Scientist: The target is a biotin/lipoyl-binding protein from Flavobacteriaceae: MEKKGTTSTQTETKLEKGKTQSIFLPTTGNQRGFILTKWYVKPGDIVKSGDVICEIENKKITMEFETFYSGKIVNTCRLNQKLTNGTEIVKIVGI

The starting antibody Fv is: VH: EVQLVQSGAEVKKPGESLKISCKGSGYDFTDYVIGWVRQMPGEGLEWLGIINPFQSAIKYSPSFQGQVTISVDKSINTAYLHWSSLKASDTAMYFCARGPLGKVLGDPGENKVDPWGQGTLVTVSS VL: EIQMTQSPSTLSASVGDRVTITCRASQSDIYNLAWYQQKPGKAPKLLIYKVSNLESGVPSRFSASGSGTEFTLTISGLQPDDFATYYCQQKLTTRWAFGQGTKVEIK

The two are predicted to dock like this:
Amino acid sequence: MEKKGTTSTQTETKLEKGKTQSIFLPTTGNQRGFILTKWYVKPGDIVKSGDVICEIENKKITMEFETFYSGKIVNTCRLNQKLTNGTEIVKIVGI
Amino acid sequence: EVQLVQSGAEVKKPGESLKISCKGSGYDFTDYVIGWVRQMPGEGLEWLGIINPFQSAIKYSPSFQGQVTISVDKSINTAYLHWSSLKASDTAMYFCARGPLGKVLGDPGENKVDPWGQGTLVTVSS
Amino acid sequence: EIQMTQSPSTLSASVGDRVTITCRASQSDIYNLAWYQQKPGKAPKLLIYKVSNLESGVPSRFSASGSGTEFTLTISGLQPDDFATYYCQQKLTTRWAFGQGTKVEIK
Repeated sequence: MEKKGTTSTQTETKLEKGKTQSIFLPTTGNQRGFILTKWYVKPGDIVKSGDVICEIENKKITMEFETFYSGKIVNTCRLNQKLTNGTEIVKIVGI
Repeated sequence: EVQLVQSGAEVKKPGESLKISCKGSGYDFTDYVIGWVRQMPGEGLEWLGIINPFQSAIKYSPSFQGQVTISVDKSINTAYLHWSSLKASDTAMYFCARGPLGKVLGDPGENKVDPWGQGTLVTVSS
Repeated sequence: EIQMTQSPSTLSASVGDRVTITCRASQSDIYNLAWYQQKPGKAPKLLIYKVSNLESGVPSRFSASGSGTEFTLTISGLQPDDFATYYCQQKLTTRWAFGQGTKVEIK
């Protein structure tokens, strides 16, 4: 049986009130070299699962990302931030 | 080389539990979402939900919320679909498929839902 | 929520015919629409991605176009291998939407 952190995969992803969740994006293969180019949200904004939160791009493509998590935006990385695996792009707190 | 291989067909009785699997190979498993699709006998394709295996984050179709559970074990590049108590109406073919992590605006080849698993036939009858 | 409506639901045709299948989306999305072919007992096979791009290995008799909320798949010179069910699909990262399908049958 695989253990999960505080985020559950048994039902739709739900963030407990007051708990924070960092969002990371894998940036390997054809997704290498991405930078964050646009925010659709800012700290303090309330988001629902499925909302588009940002754009990233590299030499080949521009990609829009939707959040799987609902909550309040706490922190965002800077525009033009180079993204690698492990780069926190945004932090969301459960409400 | 990129492929999704699903677990074999199942014949079950109402009330039994079931977990079917979808194993990805030939690519970086956490770079893509996995979606589950149901096809009831003689019917069309119905999206059940998707999982982002990098974050273990899930979105269910509203029609299927609470009816099935989606999960992932990324140590073995495998996604799961799980019923705690099967019903006869769960009889269907179930597919997994790989999709992109985001909406791609500049490279047509990155907006594919591909590959698909071969399907798992689940038959639930008395 | 995105809804996809295909027409017709069933189409009877002969080898050599030109057939056209229409998909209407509840929202405009001219860059995400895909078309699939499915034969009984098999997984859907990708034919067209991002509205009009032909997947590698798919015969050139298949083509697709569309904009706004209306999209079409065309088979020019129908072959025996083309009798199947066809689906349109829009996708987003956190949700997918399929048309109800169009069955192409021998007349």

Where do they meet?

Colleague: The structures and binding effects here are all computed predictions, not measurements. HC and LC mark the antibody's heavy and light chains, each numbered sequentially; unmarked residues are the target's. HC CDR2 covers Phe24, Phe68 and Tyr69, HC CDR3 pairs with the strand backbone at Thr62 and Glu64, HC CDR1 meets Thr28, and LC CDR3 reaches Glu66 and Phe68. The best design at each point is the template.

Scientist: HC Leu101 rests against Pro26. What is the expected effect of HC Leu101Met?

Colleague: It is expected to enhance binding, and becomes the template. Methionine brushes Pro26, Thr27, Thr28, Met63 and Phe65, so its flexible chain may suit this uneven surface. HC Asp28 gains a salt bridge to Arg32, while HC Lys59 loses one to Glu12.

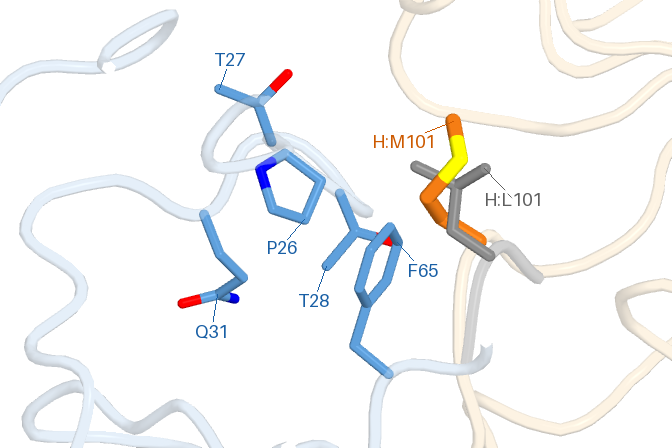
HC Leu101Met near Pro26, Thr27 and Phe65, with the old side chain gray, the new one orange and target residues blue. Here and below, any dashes link polar atoms that lie close in one sampled model; the text follows the consensus of the predictions, so the two can differ.

Scientist: Does HC Met101Leu/LC Lys91Ala lose affinity? The methionine has those light contacts, and the lysine has no steady partner.

Colleague: Yes, affinity is predicted to fall. Leucine returns to Pro26, alanine contacts nothing steadily, and HC CDR1 loses several polar links. Undoing the methionine is a plausible cause, though alanine may contribute.

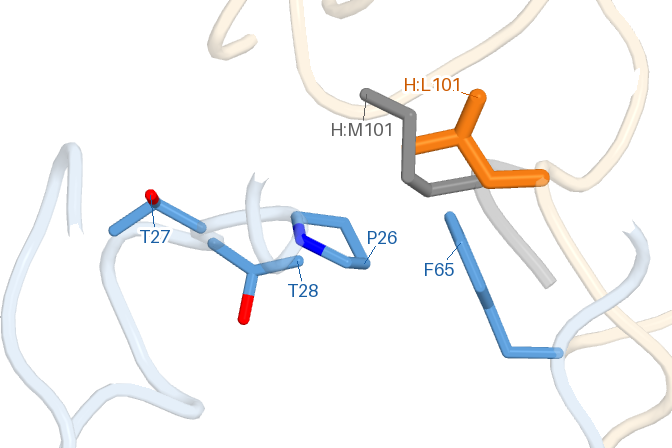
HC Met101Leu near Pro26, Thr27, Thr28 and Phe65.

Scientist: HC Glu110 grazes Gly29. Would you expect HC Glu110Asp to help engagement?

Colleague: No, it should hinder it. Aspartate grazes Ile61 instead, and a carboxylate is probably a poor neighbor for that hydrophobic side chain.

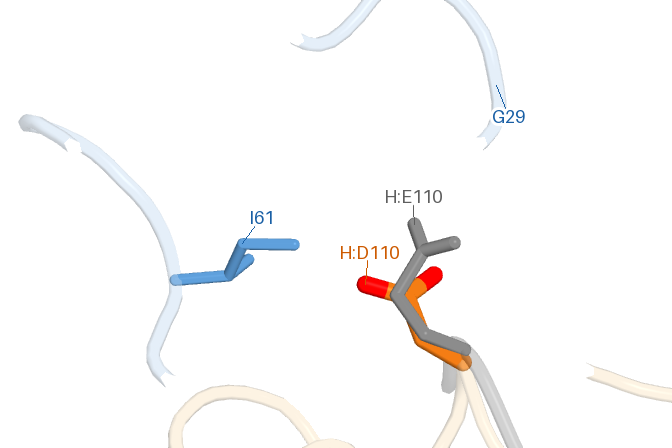
HC Glu110Asp with Gly29 and Ile61.

Scientist: HC Asn52 lies against Phe68, HC Met101 brushes the Pro26 region, and HC Gly102 skims Met63 and Glu64. What should HC Asn52Trp/Met101Ile/Gly102Ile do?

Colleague: It is expected to diminish binding greatly. No reliable pose emerges, so the new contacts are unknown. Added bulk may crowd the interface, but no single mutation can be blamed.

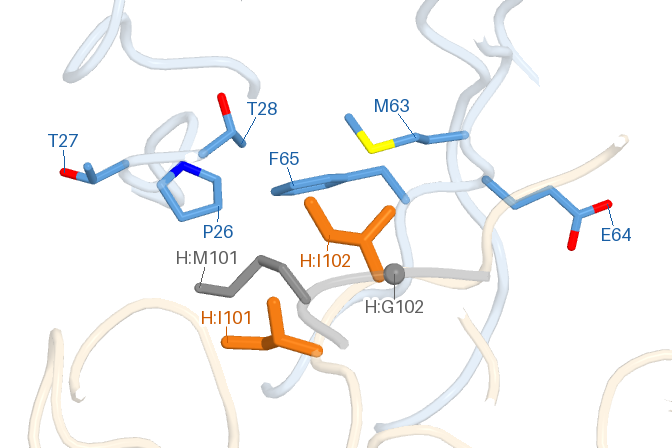
HC Met101Ile/Gly102Ile near Pro26, Met63, Glu64 and Phe65.

Scientist: HC Asp31 hydrogen-bonds to Thr27 and the Asn30 backbone and pairs with Arg32; HC Val104 contacts Ile61. Does HC Asp31Tyr/Val104Ile lose affinity?

Colleague: Yes, a loss is predicted. The pose shifts, with tyrosine bonding to Arg32 and Asn58 and lying against Phe34, Lys60 and Ile61. Isoleucine keeps the Ile61 contact. The large, neutral ring may be unable to replace aspartate's compact polar network, although its effect is not isolated.

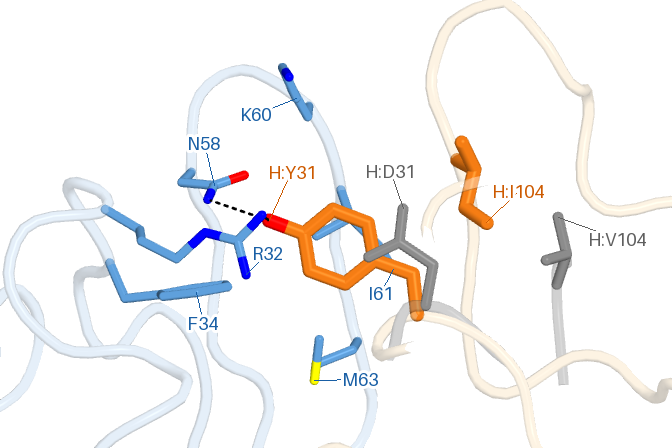
HC Asp31Tyr/Val104Ile near Arg32, Phe34 and Ile61, with the old binder laid onto the new pose.

Scientist: HC Gly106 has no steady contact. Would HC Gly106Asp help?

Colleague: No, predicted engagement seems unaffected, so the template stays. Aspartate meets Ile61 and hydrogen-bonds to the side chain and backbone of Thr62, while HC Asp31 loses its Asn30 bond. The cost of stripping water from a charge may offset the gains.

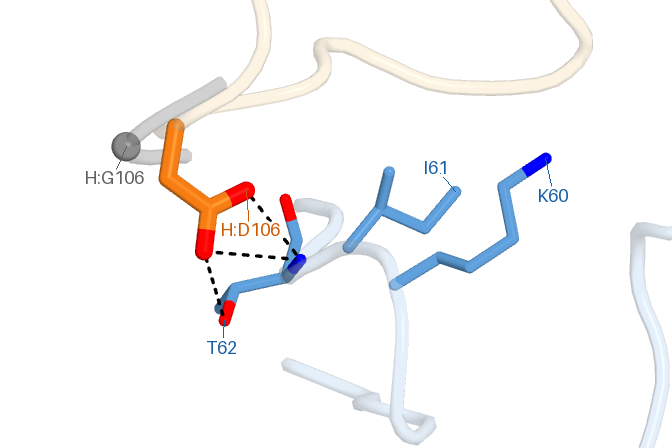
HC Gly106Asp beside Lys60, Ile61 and Thr62.

Scientist: What is expected of HC Ile58Thr/Gly106Asp/Glu110Leu? The isoleucine just reaches Phe68, the glycine has no partner, and the glutamate grazes Gly29.

Colleague: Binding is expected to improve, and all three enter the template. The threonine's backbone bonds to Thr13, aspartate again bonds to Thr62, and leucine settles against Ile61. Since aspartate alone looks neutral, the gain probably needs at least one of the others; leucine's hydrophobic match with Ile61 is a candidate.

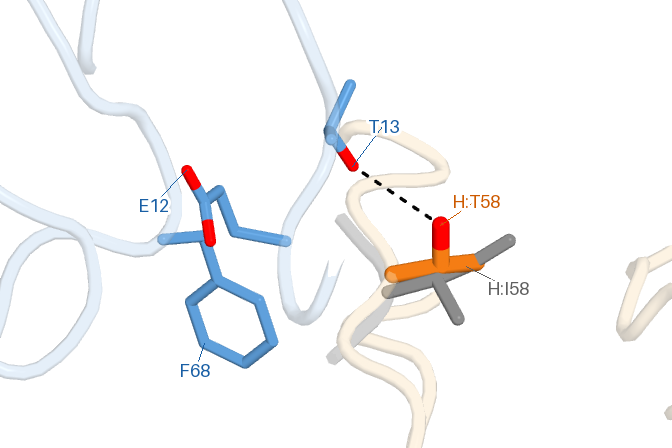
HC Ile58Thr with Glu12, Thr13 and Phe68.

Scientist: HC Lys59 now bonds to the Ser49 backbone, and LC Lys91 still lacks a partner. Does HC Lys59Arg/LC Lys91His lose affinity?

Colleague: No, it gains predicted affinity and becomes the template. Arginine spreads across Glu12, Ser49 and Phe68, and HC Val33 also meets Phe68. The flat guanidinium group may suit this partly aromatic, partly acidic patch. Histidine makes no steady contact but could act indirectly.

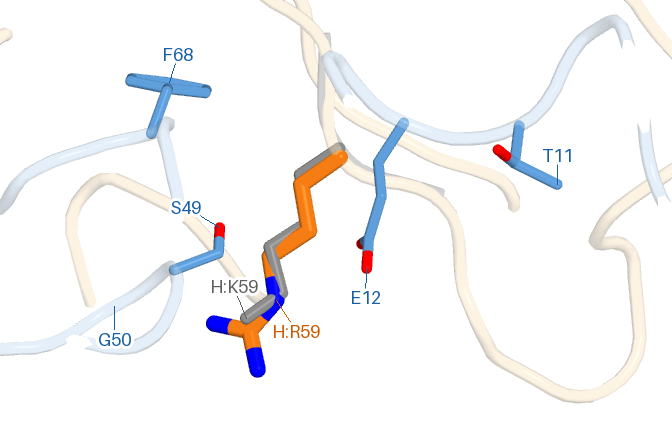
HC Lys59Arg near Glu12, Ser49 and Phe68.

Scientist: HC Gly102 skims Met63 and Glu64. Would HC Gly102Asn help engagement?

Colleague: No, it should hinder it. Asparagine contacts Met63 and Phe65 and bonds to the Glu64 backbone, but HC Asp28 and HC Asp31 lose their Arg32 salt bridges. Accommodating a side chain here may disturb the wider fit, consistent with the earlier variant containing isoleucine at this position.

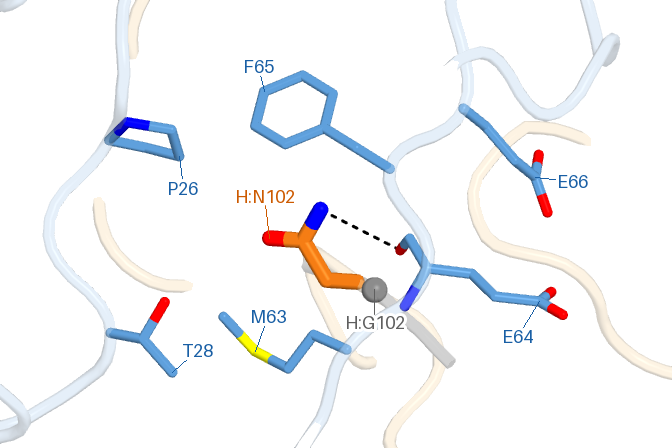
HC Gly102Asn beside Met63, Glu64 and Phe65.

Scientist: HC Val104 sits against Ile61 and Met63. What is the expected effect of HC Val104Tyr?

Colleague: It is expected to diminish binding. Tyrosine keeps both partners, but HC CDR1 trades its Arg32 salt bridges and Gly29 contact for bonds to Thr27 and Thr28. The ring may be too large to fit without adjustments elsewhere.

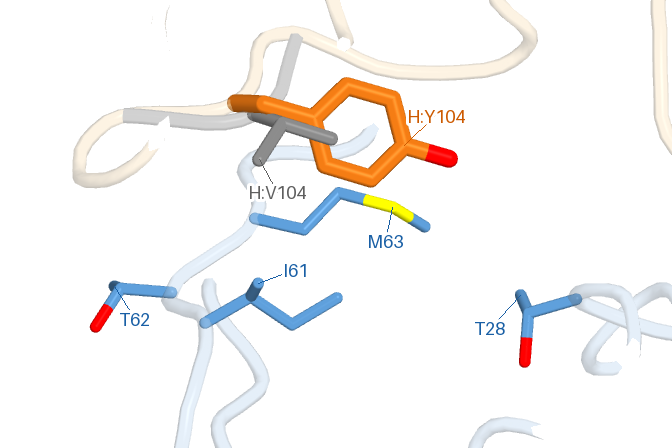
HC Val104Tyr near Ile61, Thr62 and Met63.

Scientist: HC Gln55 bonds to the backbone of Ser22 and Phe24, and LC Leu92 grazes Glu66. Does HC Gln55Ile/LC Leu92His lose affinity?

Colleague: Yes, the predicted loss is large. Isoleucine contacts Tyr69 instead, histidine bonds to Glu66, and HC Arg59 leaves Phe68. An isoleucine side chain cannot make glutamine's hydrogen bonds, which is the likeliest cause, though histidine may share responsibility.

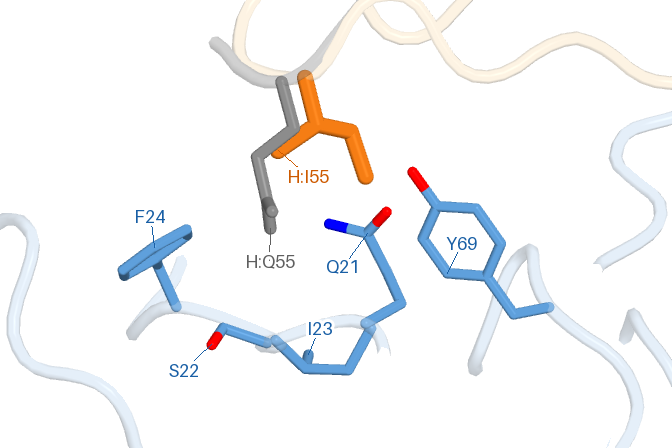
HC Gln55Ile with Ser22, Phe24 and Tyr69.

Scientist: HC Tyr32 covers Gly29, HC Asp106 bonds to Thr62, and LC Thr93 contacts Glu66 and Phe68. Would HC Tyr32Gly/HC Asp106Tyr/LC Thr93Asn help?

Colleague: No, it should hinder engagement. Glycine has no steady contact, tyrosine touches Thr62 without the hydrogen bonds, and asparagine keeps Glu66 but loses Phe68. Both Arg32 salt bridges also go. Several losses may add up.

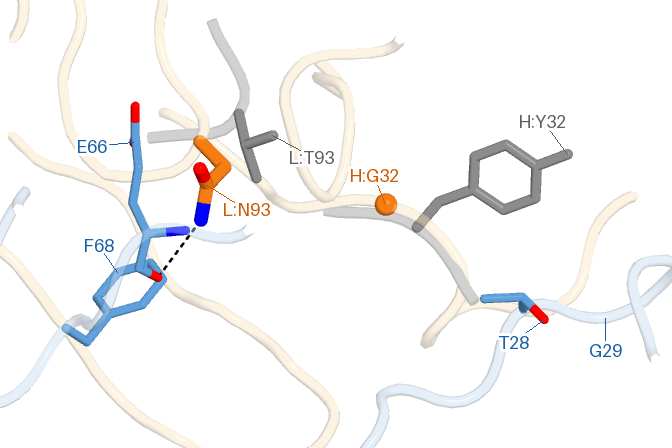
HC Tyr32Gly/LC Thr93Asn with Gly29, Glu66 and Phe68.

Scientist: HC Arg59 spans Glu12, Ser49 and Phe68, HC Leu110 meets Ile61, and LC Leu92 grazes Glu66. What should HC Arg59Lys/HC Leu110Val/LC Leu92Tyr do?

Colleague: Binding is expected to weaken. Lysine lacks the Glu12 contact, valine loses Ile61, and tyrosine only grazes Glu66. HC Thr58 also loses backbone bonds to Thr13. Shorter reach at the two mutated HC positions may be responsible.

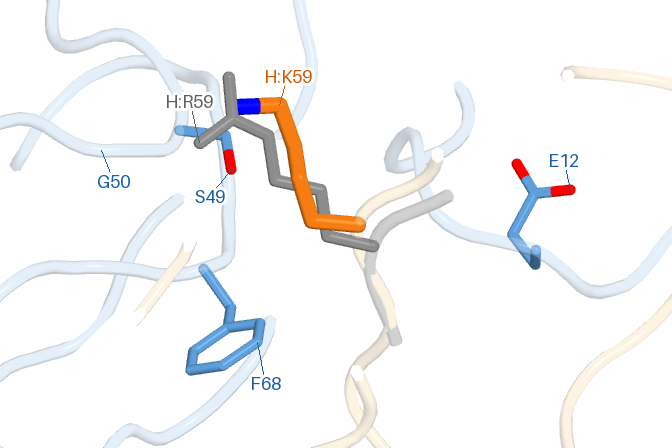
HC Arg59Lys near Glu12, Ser49 and Phe68.

Scientist: HC Asp28 forms a salt bridge with Arg32. Does HC Asp28Glu lose affinity?

Colleague: No, predicted affinity is preserved, and the template stays. Glutamate only brushes Asn30 and Arg32, suggesting that this bridge contributes little.

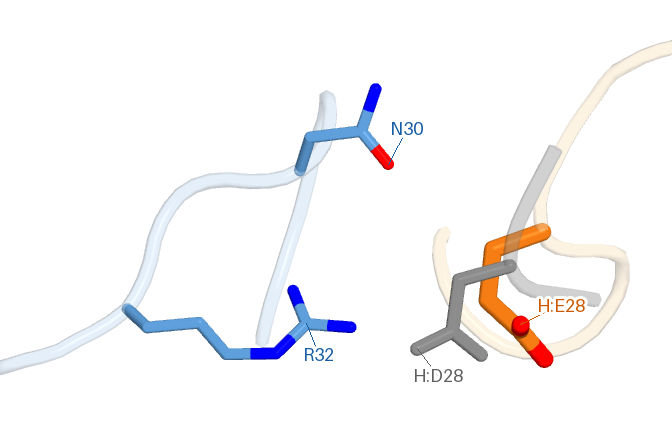
HC Asp28Glu beside Asn30 and Arg32.

Scientist: HC Ala57 nestles against Phe68 and Tyr69, while LC Leu92 just reaches Glu66. Would HC Ala57Gln/LC Leu92Asn help?

Colleague: No, engagement should suffer. Both replacements keep those partners, but HC Asp31 loses Thr27 and HC Asp28 its salt bridge. The local contacts do not explain the result; perhaps glutamine is too large or polar beside the two rings.

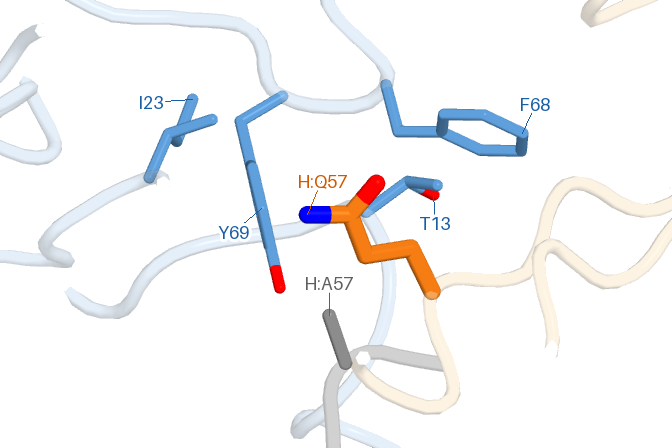
HC Ala57Gln near Phe68 and Tyr69.

Scientist: HC Val33 touches Phe68. What is the expected effect of HC Val33Ile?

Colleague: Essentially none is expected, so valine stays. Isoleucine makes the same contact, and its extra carbon appears tolerated.

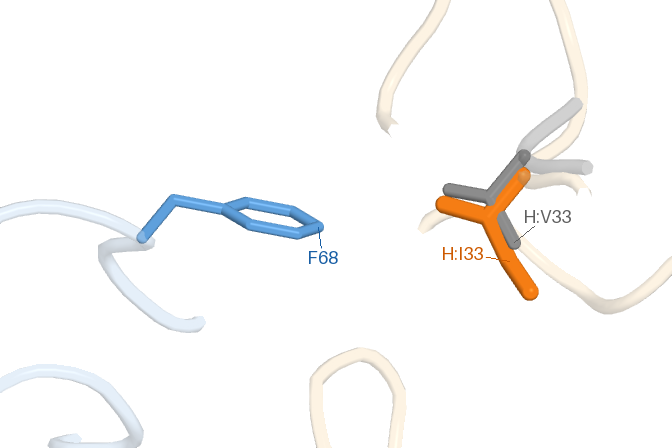
HC Val33Ile beside Phe68.

Scientist: HC Thr58 bonds to Thr13 through backbone and side chain, and LC Leu92 skims Glu66. Does HC Thr58Ile/LC Leu92Tyr lose affinity?

Colleague: No, computed affinity is about the same, and the template stands. Isoleucine contacts Gln10 instead, and tyrosine skims Glu66. The Thr13 bonds and both Arg32 salt bridges disappear, so they may be dispensable, and losing those bridges need not explain the earlier setbacks.

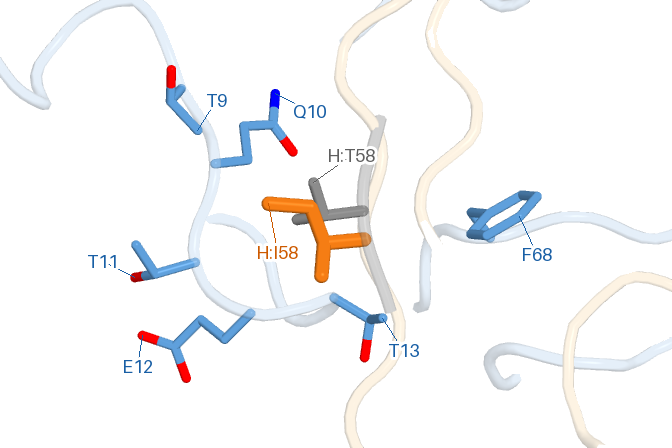
HC Thr58Ile near Gln10, Glu12 and Thr13.

Scientist: Given that light contact between LC Leu92 and Glu66, would LC Leu92Ile help?

Colleague: No, modelled engagement seems unaffected, so leucine stays. Isoleucine sits more fully against Glu66, while HC Thr58 loses one backbone bond to Thr13. These changes may be minor or may cancel.

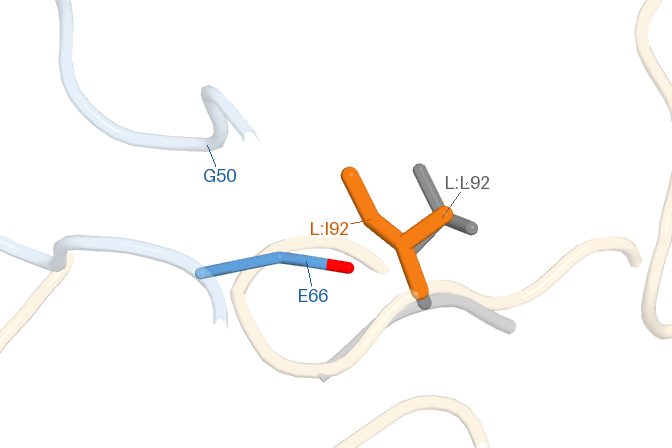
LC Leu92Ile with Gly50 and Glu66.

Scientist: Which design comes out best overall?

Colleague: The one carrying HC Ile58Thr/Lys59Arg/Leu101Met/Gly106Asp/Glu110Leu and LC Lys91His. It is predicted to bind far better than the start, with a confidently modelled interface.

Its sequence is: VH: EVQLVQSGAEVKKPGESLKISCKGSGYDFTDYVIGWVRQMPGEGLEWLGIINPFQSATRYSPSFQGQVTISVDKSINTAYLHWSSLKASDTAMYFCARGPMGKVLDDPGLNKVDPWGQGTLVTVSS VL: EIQMTQSPSTLSASVGDRVTITCRASQSDIYNLAWYQQKPGKAPKLLIYKVSNLESGVPSRFSASGSGTEFTLTISGLQPDDFATYYCQQHLTTRWAFGQGTKVEIK

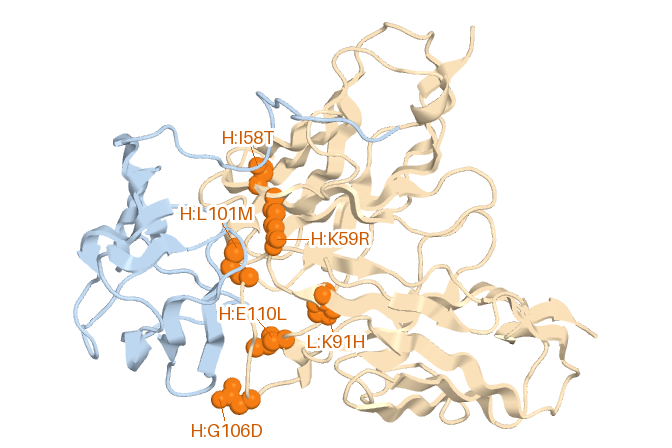
The final complex, with the target pale blue, the binder pale orange and side chains that differ from the start as orange spheres.

Scientist: What does this target want from a binder?

Colleague: The predictions favor surrounding Phe68 with compact side chains: HC Val33 or isoleucine, HC Ile50, HC Asn52, HC Ala57, LC Thr93 and LC Thr94, joined by the longer HC Arg59. They also favor a hydrogen-bonding HC Gln55 for the Ser22 and Phe24 backbone, a small polar HC Asp31 at the Thr27 loop, and a flexible HC Met101.

Along the target strand, HC Lys103 and HC Leu105 supply backbone pairing, HC Asp106 bonds to Thr62, and the aliphatic HC Val104 and HC Leu110 cover Ile61. HC positions 28 and 58 and LC position 92 tolerate some change.

The predictions disfavor a side chain at HC 102, tyrosine at HC 104 and aspartate at HC 110. Less certainly, because the mutations come in combinations, they disfavor bulk at HC 31, 52 and 57 and a hydrophobic residue at HC 55. Overall, they favor side chains that fit without unsettling the other loops, and an added hydrogen bond alone is no assurance of a gain.